# Substitutions in a minibinder against a YdhG-like domain-containing protein

Target, a YdhG-like domain-containing protein from Actinomycetes: MTKPTSIDEHLASLDGRAASRLRELRALIHEAAPEVTEALTWGNPAFLHPSGMILVIVGTYAAHANLAVTPSTREAFAAELTEFGTGKGTVKLPDDQPVPTDLLRRMVAYRLAEYEQRGVTWM

Starting minibinder, 68 residues: SEEEEREKVFEYFIDYQEELVRLYKKYGSEKAFRKAAFRLLKKEPGISDRRIRRAINFFFRAMAEDEQ

Backbone model:
């Protein structure tokens, strides 16, 4: 039995809008951090550094996606995130609004750099 | 709903994971850590004790995965 990437199985369980959103975010994350590997972590699509460290998690919900990073990454972009629903380490991305692709690409790159250069970890 | 609760618990864990890691490294017993983590998370207005406990349990599950 071939084990597809767990994100592929997760995509198969989503409706068209949620699946399309996850595909957008998946592509964006791979562009910003080409070396990441994929997993399901705590039931969510996760993107891991080659070392195994979690860099980004995407929560998929009925009407929005939730991009999860570290609080330090989210804070670094606070001025640019004022129009979004946010937590300390999360950004809500309603499925009926365009993805702010350039902003999110920079956030993913920042998260990668903070881990590799400064050792900022999730745990 | 269950989905909404799972999302809120996950978001809360993400929001506080750096602080929870610091507490985990500071205290030598699970009981002492849980007490400190509960006090930390209780500072947020509007969060239920149940959601706090679930977030702490999420943290322990994540730590077990990381230690492998």
């Amino acid at each position: 039995m071939t084990k597809p990437t767990s994100i592929d199985e997760h995509l198969a369980s989503l409706d068209g809008r949620a699946a399309s959103r996850l595909r957008e975010l998946r592509a964006l994350i791979h562009e910003a951090a080409p070396e990441v590997t994929e997993a399901l972590t705590w039931g969510n699509p996760a993107f891991l550094h080659p070392s195994g460290m979690i860099l980004v998690i995407v929560g998929t919900y009925a009407a929005h996606a939730n991009l999860a990073v570290t609080p330090s990454t989210r804070e670094a972009f606070a001025a640019e995130l004022t129009e979004f629903g946010t937590g300390k380490g999360t950004v809500k991305l309603p499925d009926d609004q365009p993805v702010p692709t350039d902003l999110l690409r920079r956030m993913v790159a920042y998260r990668l750099a903070e881990y590799e250069q400064r050792g900022v970890t999730w745990m | 709903s269950e989905e909404e609760e799972r999302e809120k618990v996950f978001e809360y864990f993400i929001d506080y994971q750096e602080e929870l890691v610091r507490l985990y490294k500071k205290y030598g017993s699970e009981k002492a850590f849980r007490k400190a983590a509960f006090r930390l998370l209780k500072k947020e207005p509007g969060i239920s004790d149940r959601r706090i406990r679930r977030a702490i349990n999420f943290f322990f599950r994540a730590m077990a995965e990381d230690e492998q």

The site on the target combined strand residues, including I57, H64, N66, A68 and T90, with helical P71 and loops bearing W42, Y61, K88, W122 and M123. The binder met it mainly through helix 1, from E3 to V21, with helix 3 lying against target W42 and M123.

All structures and binding outcomes described here were predicted by computation, and none came from an assay. Each step was made on the best design so far, called the parent, and compared with it.

## 1. E11R and D15E

Predicted affinity was lower with E11R and D15E. In the parent, E11 hydrogen-bonded to target N66 and formed a salt bridge with target K92, while D15 bonded to the backbone of target K88 and G89. The variant could not be placed reliably. Arginine may have repelled K92, or the longer glutamate may have overshot the backbone.

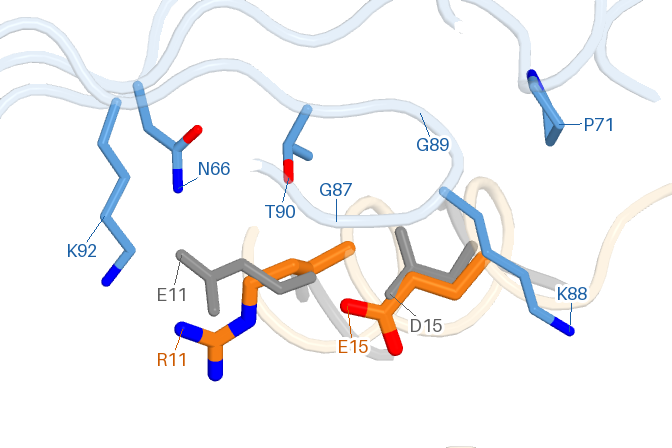
E11R and D15E laid onto the parent's pose, with old side chains gray, new ones orange, and target residues including N66, K88, G89 and K92 blue. Here and below, any dashes link polar atoms that lie close in one sampled model; the text goes by what most predictions agree on, which may be fewer bonds.

## 2. E11L and F13W

The modelled interface deteriorated with E11L and F13W, and no dependable binding mode emerged. Leucine could not reproduce the polar bonds from E11 to target N66 and K92. F13 had rested against target W42 and M123, where a larger ring might have been hard to fit.

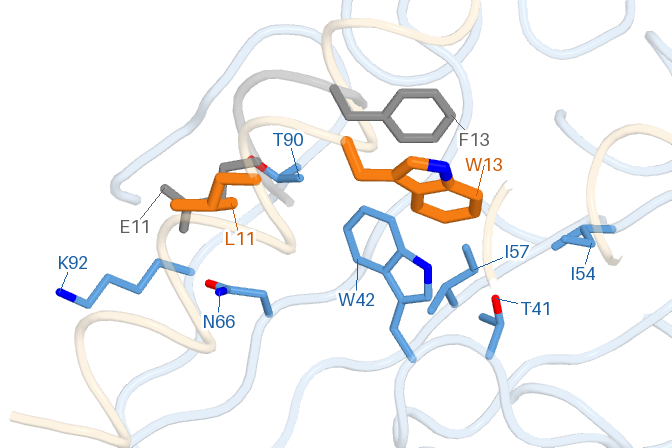
E11L and F13W with target W42, I57, N66 and K92.

## 3. Q17G, E18Q and R61P

Together, Q17G, E18Q and R61P lowered predicted affinity and left the binder's position uncertain. Q17 had lain against target W122 and E18 against target P71, while R61 had no consistent partner on the target. Glycine and proline both tend to destabilize helices, so the cost may have been to helices 1 and 3 themselves.

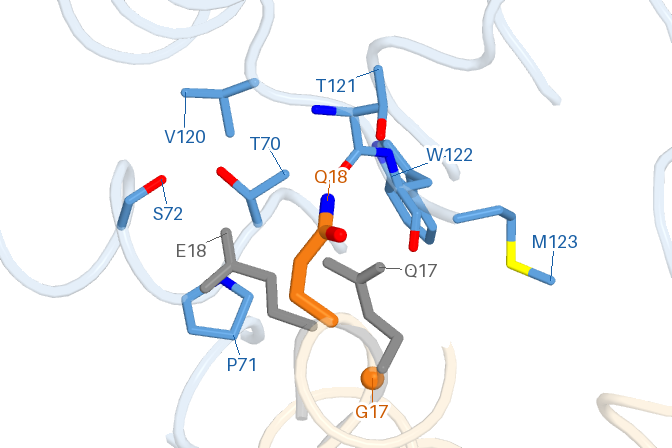
Q17G and E18Q laid onto the parent's pose, near target P71, W122 and M123.

## 4. I14Y and E65I

I14Y with E65I gave lower predicted affinity. I14 had nestled among target A68, G89, T90 and W122, and E65 in helix 3 had hydrogen-bonded to target W42. Tyrosine was possibly too bulky for that space, and an isoleucine side chain cannot hydrogen-bond, but the variant's structure was too uncertain to show either effect.

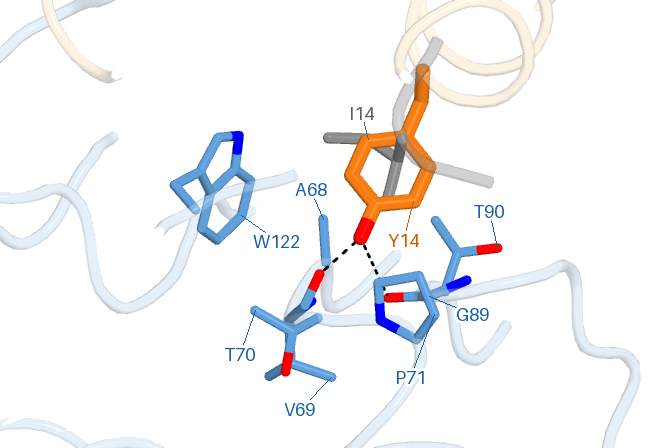
I14Y among target A68, G89, T90 and W122.

## 5. E3M and Y16R

With E3M and Y16R, the modelled interface deteriorated and had no well-defined geometry. E3 had touched target Y61 and bonded to the backbone of target A62; Y16 had leaned on target K88 and hydrogen-bonded to it. Methionine is a poor hydrogen-bond acceptor, and arginine would put a positive charge near that lysine. Either could have contributed.

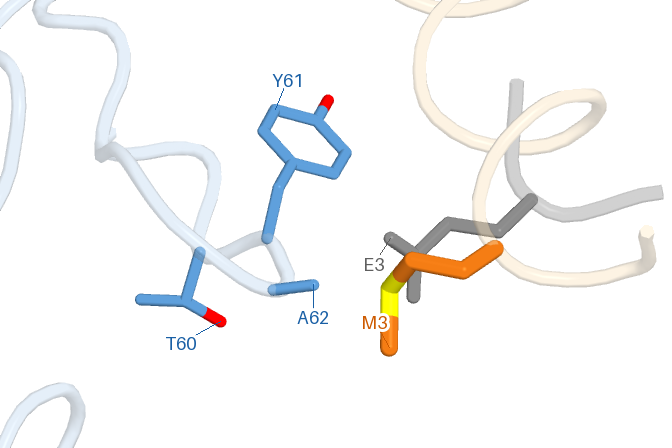
E3M beside target T60, Y61 and A62.

## 6. E11I and Q17D

Predicted affinity fell after E11I and Q17D, and the new contacts could not be assigned. Isoleucine removed the carboxylate that had engaged target N66 and K92. Aspartate replaced the glutamine beside target W122 with a short, charged side chain, plausibly ill-suited to both the ring and the binder's helix.

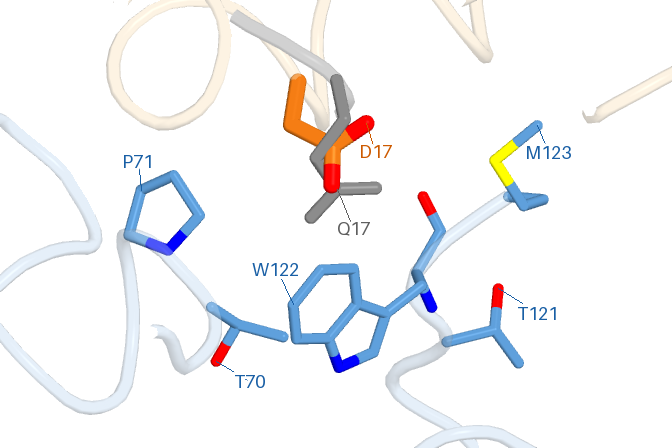
Q17D laid onto the parent's pose, near target P71, W122 and M123.

## 7. E7W, E11D and V21L

The combination of E7W, E11D and V21L had lower predicted affinity, with no trustworthy arrangement of the complex. E7 had lain against target Y61 and H64, hydrogen-bonded to H64 and N66, and paired with K92. Tryptophan was unlikely to fill all those roles. The other substitutions shortened the acid facing target N66 and enlarged the side chain on target M123, with effects that could not be separated.

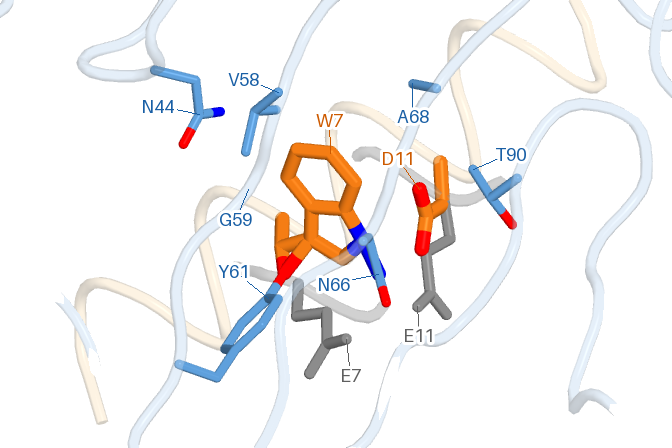
E7W and E11D with target N44, Y61, N66 and T90.

## 8. E7I and E44Q

The modelled interface deteriorated under E7I and E44Q, and the binder's placement was unresolved. E44, in a binder loop, had only grazed target K88. The likelier cause was therefore the loss of the polar bonds from E7 to target H64, N66 and K92.

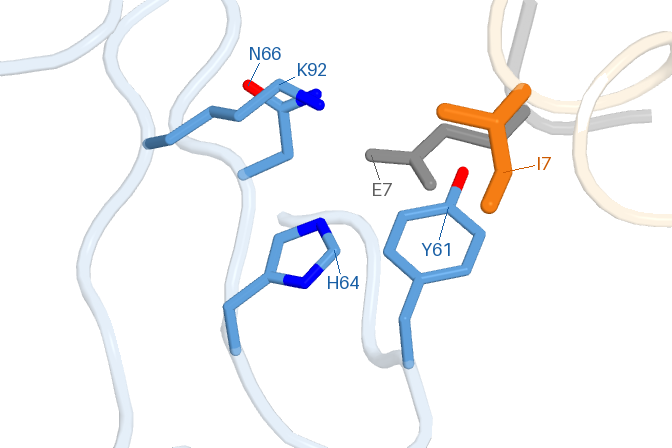
E7I laid onto the parent's pose, with target Y61, H64, N66 and K92.

## 9. E3V, E7L and V21M

E3V, E7L and V21M also lowered predicted affinity. Both acids near target Y61 became hydrocarbons, unable to accept hydrogen bonds from target A62, H64 or N66, which may have loosened the start of helix 1. Without a reliable model, it was unclear whether M21 still reached target M123. The starting design remained the parent.

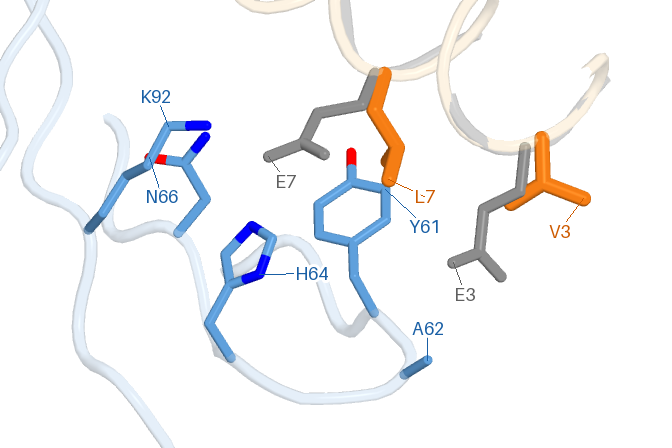
E3V and E7L laid onto the parent's pose, with target Y61, A62, H64 and N66.

## 10. E18R and V21Y

Predicted affinity was higher with E18R and V21Y, and both were carried forward. R18 kept the contact with target P71, reached target M123 and hydrogen-bonded to the backbone of target W122. Y21 lay on M123, as valine had. Binder Q17 gained a hydrogen bond to W122, although E7 lost its bond to target N66 and F10 left target I57 and A68. A firmer hold on the W122 loop probably outweighed those losses.

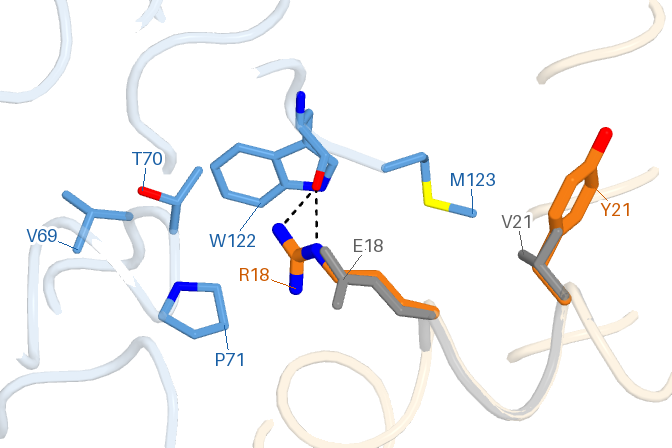
E18R and V21Y near target P71, W122 and M123, with the old binder laid onto the new pose.

## 11. E3M and E7Y

The modelled interface deteriorated sharply with E3M and E7Y. The parent's two glutamates had flanked target Y61, with E3 bonding to the target's A62 backbone and E7 to its H64 and K92. No credible pose was found, suggesting that hydrophobic or aromatic surface could not replace those polar bonds.

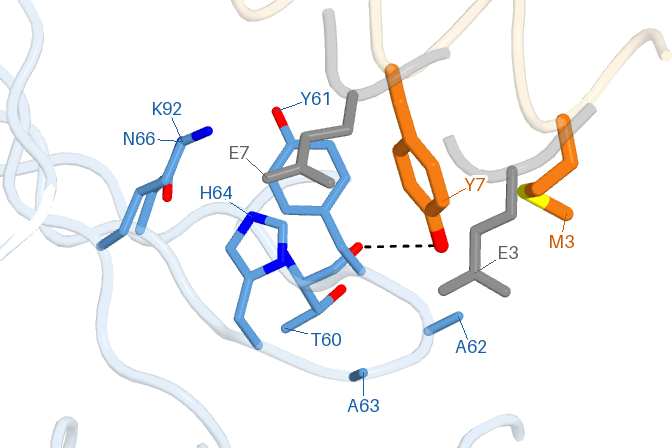
E3M and E7Y with target Y61, A62, H64 and K92.

## 12. E11T and R18L

E11T and R18L gave much lower predicted affinity and an ill-defined complex. Threonine may have been too short to reach target N66 as E11 had. Leucine might still have touched target P71 and M123, but its side chain could not donate arginine's hydrogen bond to the target's W122 backbone.

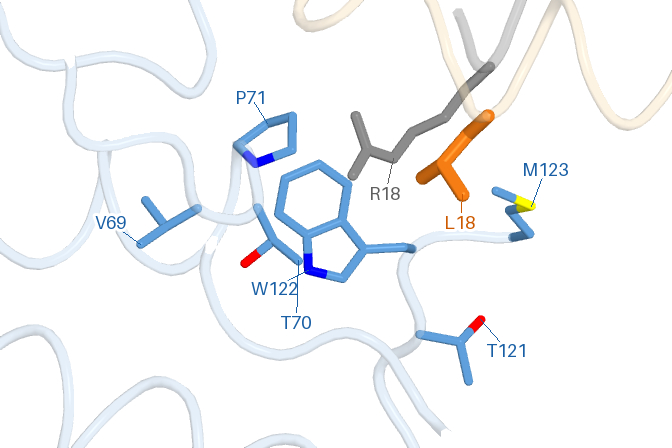
R18L beside target P71, T121, W122 and M123.

## 13. E11N and A55V

The modelled interface improved with E11N and A55V, making this variant the parent. N11 retained the hydrogen bond to target N66. Binder F10 and I14 gained contact with target A68, and I14 with target G89, while I14 left target W42. Target K92 lost its salt bridge to binder E7, but also an unfavorable closeness to binder K8. Position 55 made no persistent target contact before or after, so any benefit from valine was presumably indirect. Neither substitution could be credited alone.

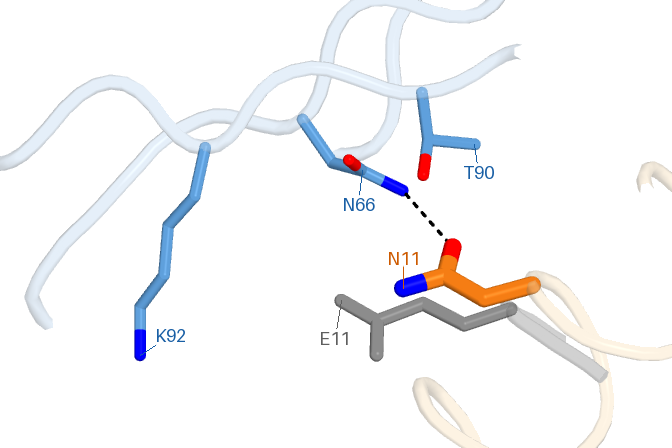
E11N with target N66, T90 and K92.

## 14. Y16V and Q17M

Predicted affinity dropped steeply with Y16V and Q17M, and the binder could not be positioned with confidence. Y16 had only brushed target K88, whereas Q17 had touched target W42 and M123 and hydrogen-bonded to W122. Losing that bond may have mattered, as may placing valine, a relatively weak helix former, within helix 1.

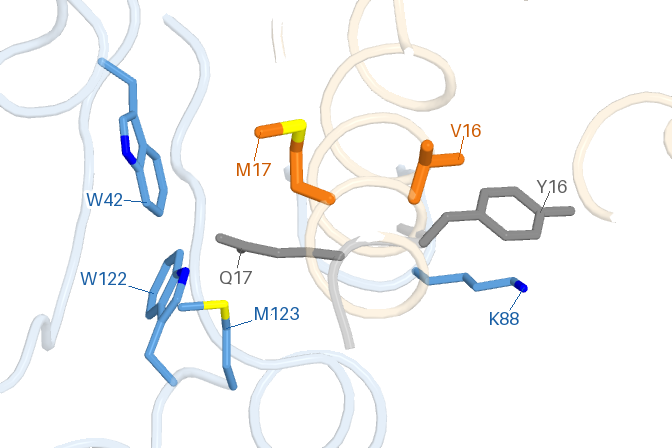
Y16V and Q17M laid onto the parent's pose, with target W42, K88, W122 and M123.

## 15. F13I and Q17I

F13I and Q17I lowered predicted affinity. I13 still met target W42, and I17 lay against target W42, W122 and M123, though without glutamine's hydrogen bond. Binder R18 and E65 lost their bonds to the target backbone at W122 and W42, respectively. Gains elsewhere, including a bond from E7 to target N66, apparently did not compensate.

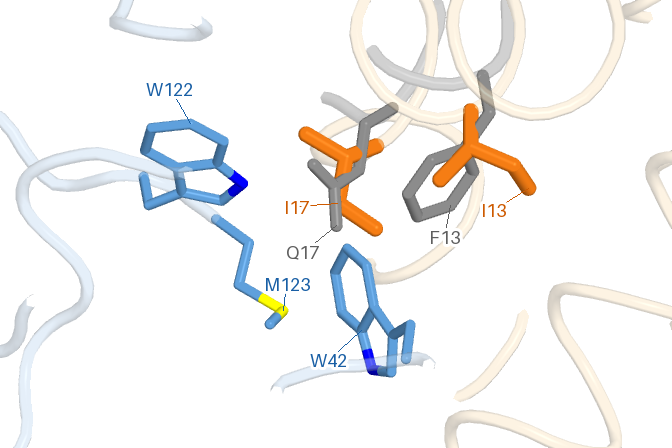
F13I and Q17I against target W42, W122 and M123.

## 16. R6M and E7W

With R6M and E7W, the modelled interface deteriorated greatly and the binder shifted. R6 and E7 had both rested on target Y61, with E7 bonded to target H64. Now M6 met target W42, while W7 lay against target W42, N44, I57 and G59 and hydrogen-bonded to Y61. Binder E3 lost its hold on target Y61 and A62. The new contacts seemed to come at the price of the helix's original alignment.

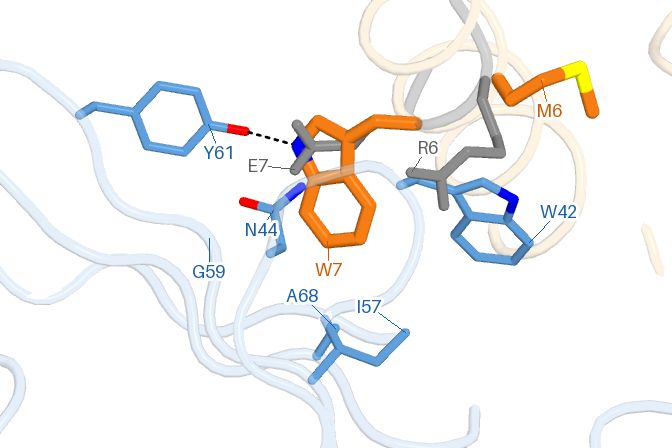
R6M and E7W near target W42, N44, I57 and Y61, with the old binder laid onto the new pose.

## 17. Q17A, M63V and D66E

Q17A, M63V and D66E raised predicted affinity, and all three were kept. A17 gave up the hydrogen bond to target W122 but sat against W122 and M123. In helix 3, V63 reached target M123, where methionine had made no lasting contact. E66 lost aspartate's bond to target W42 and only skimmed the surface. Target N66 now bonded to binder E7 instead of N11. A small, helix-favoring alanine may have let the helices settle better, but its effect was not isolated.

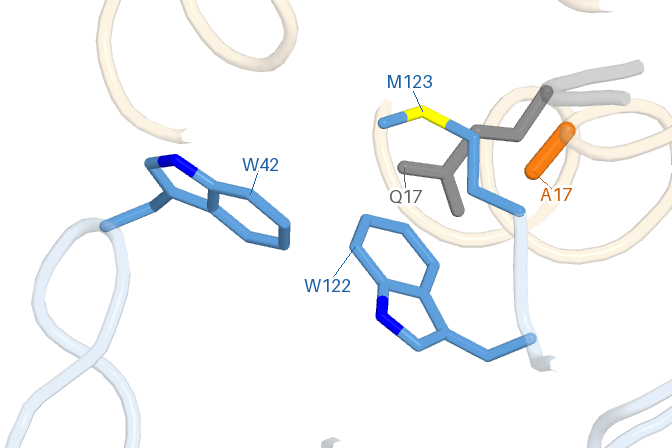
Q17A with target W42, W122 and M123.

## 18. E3V and E7I

Predicted affinity was far lower with E3V and E7I, and no convincing binding mode remained. E3 had bonded to the target's A62 backbone, and E7 to its H64 and N66. Branched hydrocarbon side chains could make none of these bonds, probably leaving this end of helix 1 unanchored.

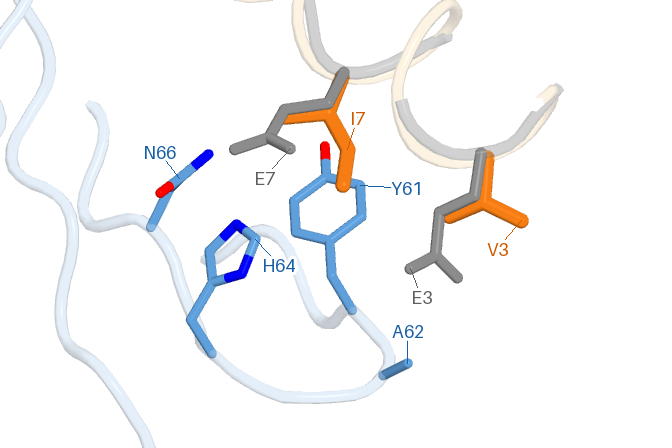
E3V and E7I laid onto the parent's pose, with target Y61, A62, H64 and N66.

## 19. N11D and E66M

The modelled interface deteriorated with N11D and E66M, so the parent was retained. D11 kept the contact with target T90 and added a hydrogen bond to target N66 and a salt bridge to K92. M66 settled against target W42 and M123. Binder R18 lost its bond to target T121, and F10 left W42, but given the gains, the contacts did not clearly explain the outcome.

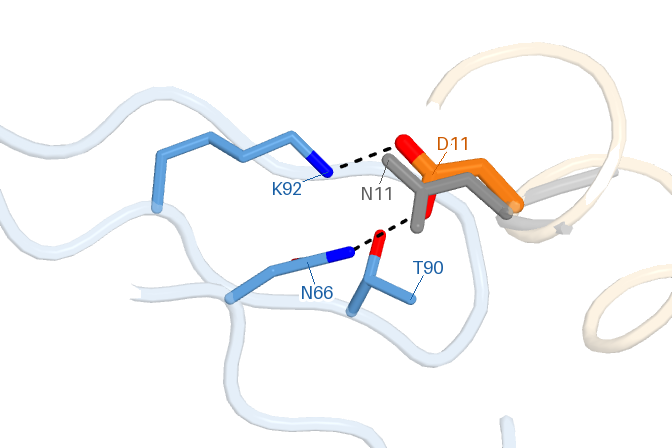
N11D with target N66, T90 and K92.

## The best design and what the target favors

The best design came from step 17: SEEEEREKVFNYFIDYARELYRLYKKYGSEKAFRKAAFRLLKKEPGISDRRIRRVINFFFRAVAEEEQ

It carried E11N, Q17A, E18R, V21Y, A55V, M63V and D66E, and its predicted affinity was far higher than the starting design's, with a confidently modelled interface.

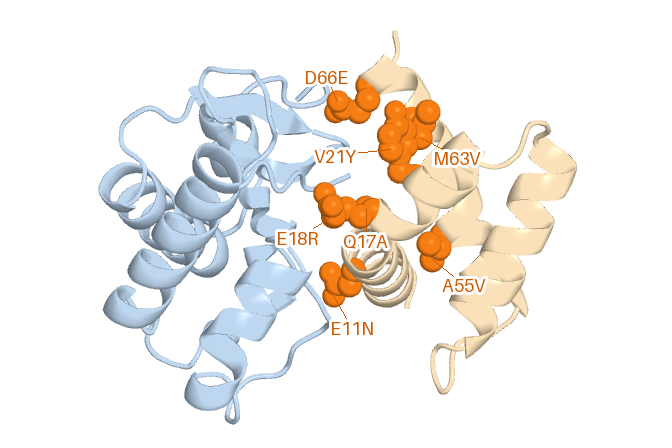
The final complex, with the target pale blue, the binder pale orange and side chains that differ from the start as orange spheres.

Because substitutions always came in groups, preferences at single positions are inferences. The predictions favored a helix 1 with a polar start: glutamates at 3 and 7, lying on target Y61 and bonding to the target's A62 backbone, H64 and N66. Neutral asparagine suited position 11, beside target T90. In the middle, the best design retained aromatic F10 and F13 on target W42, aliphatic I14 against target A68, G89 and T90, and hydrogen bonds from D15 and Y16 to the target's K88 loop.

Around target W122 and M123, the predictions favored a small alanine at binder position 17, a long hydrogen-bond donor, arginine, at 18, tyrosine at 21 and valine at 63. They disfavored variants with hydrophobic or aromatic replacements at 3 and 7, aliphatic or positive residues at 11, added bulk at 14, or glycine and proline within the helices. Extra contacts alone did not ensure higher predicted affinity, particularly when existing hydrogen bonds were lost.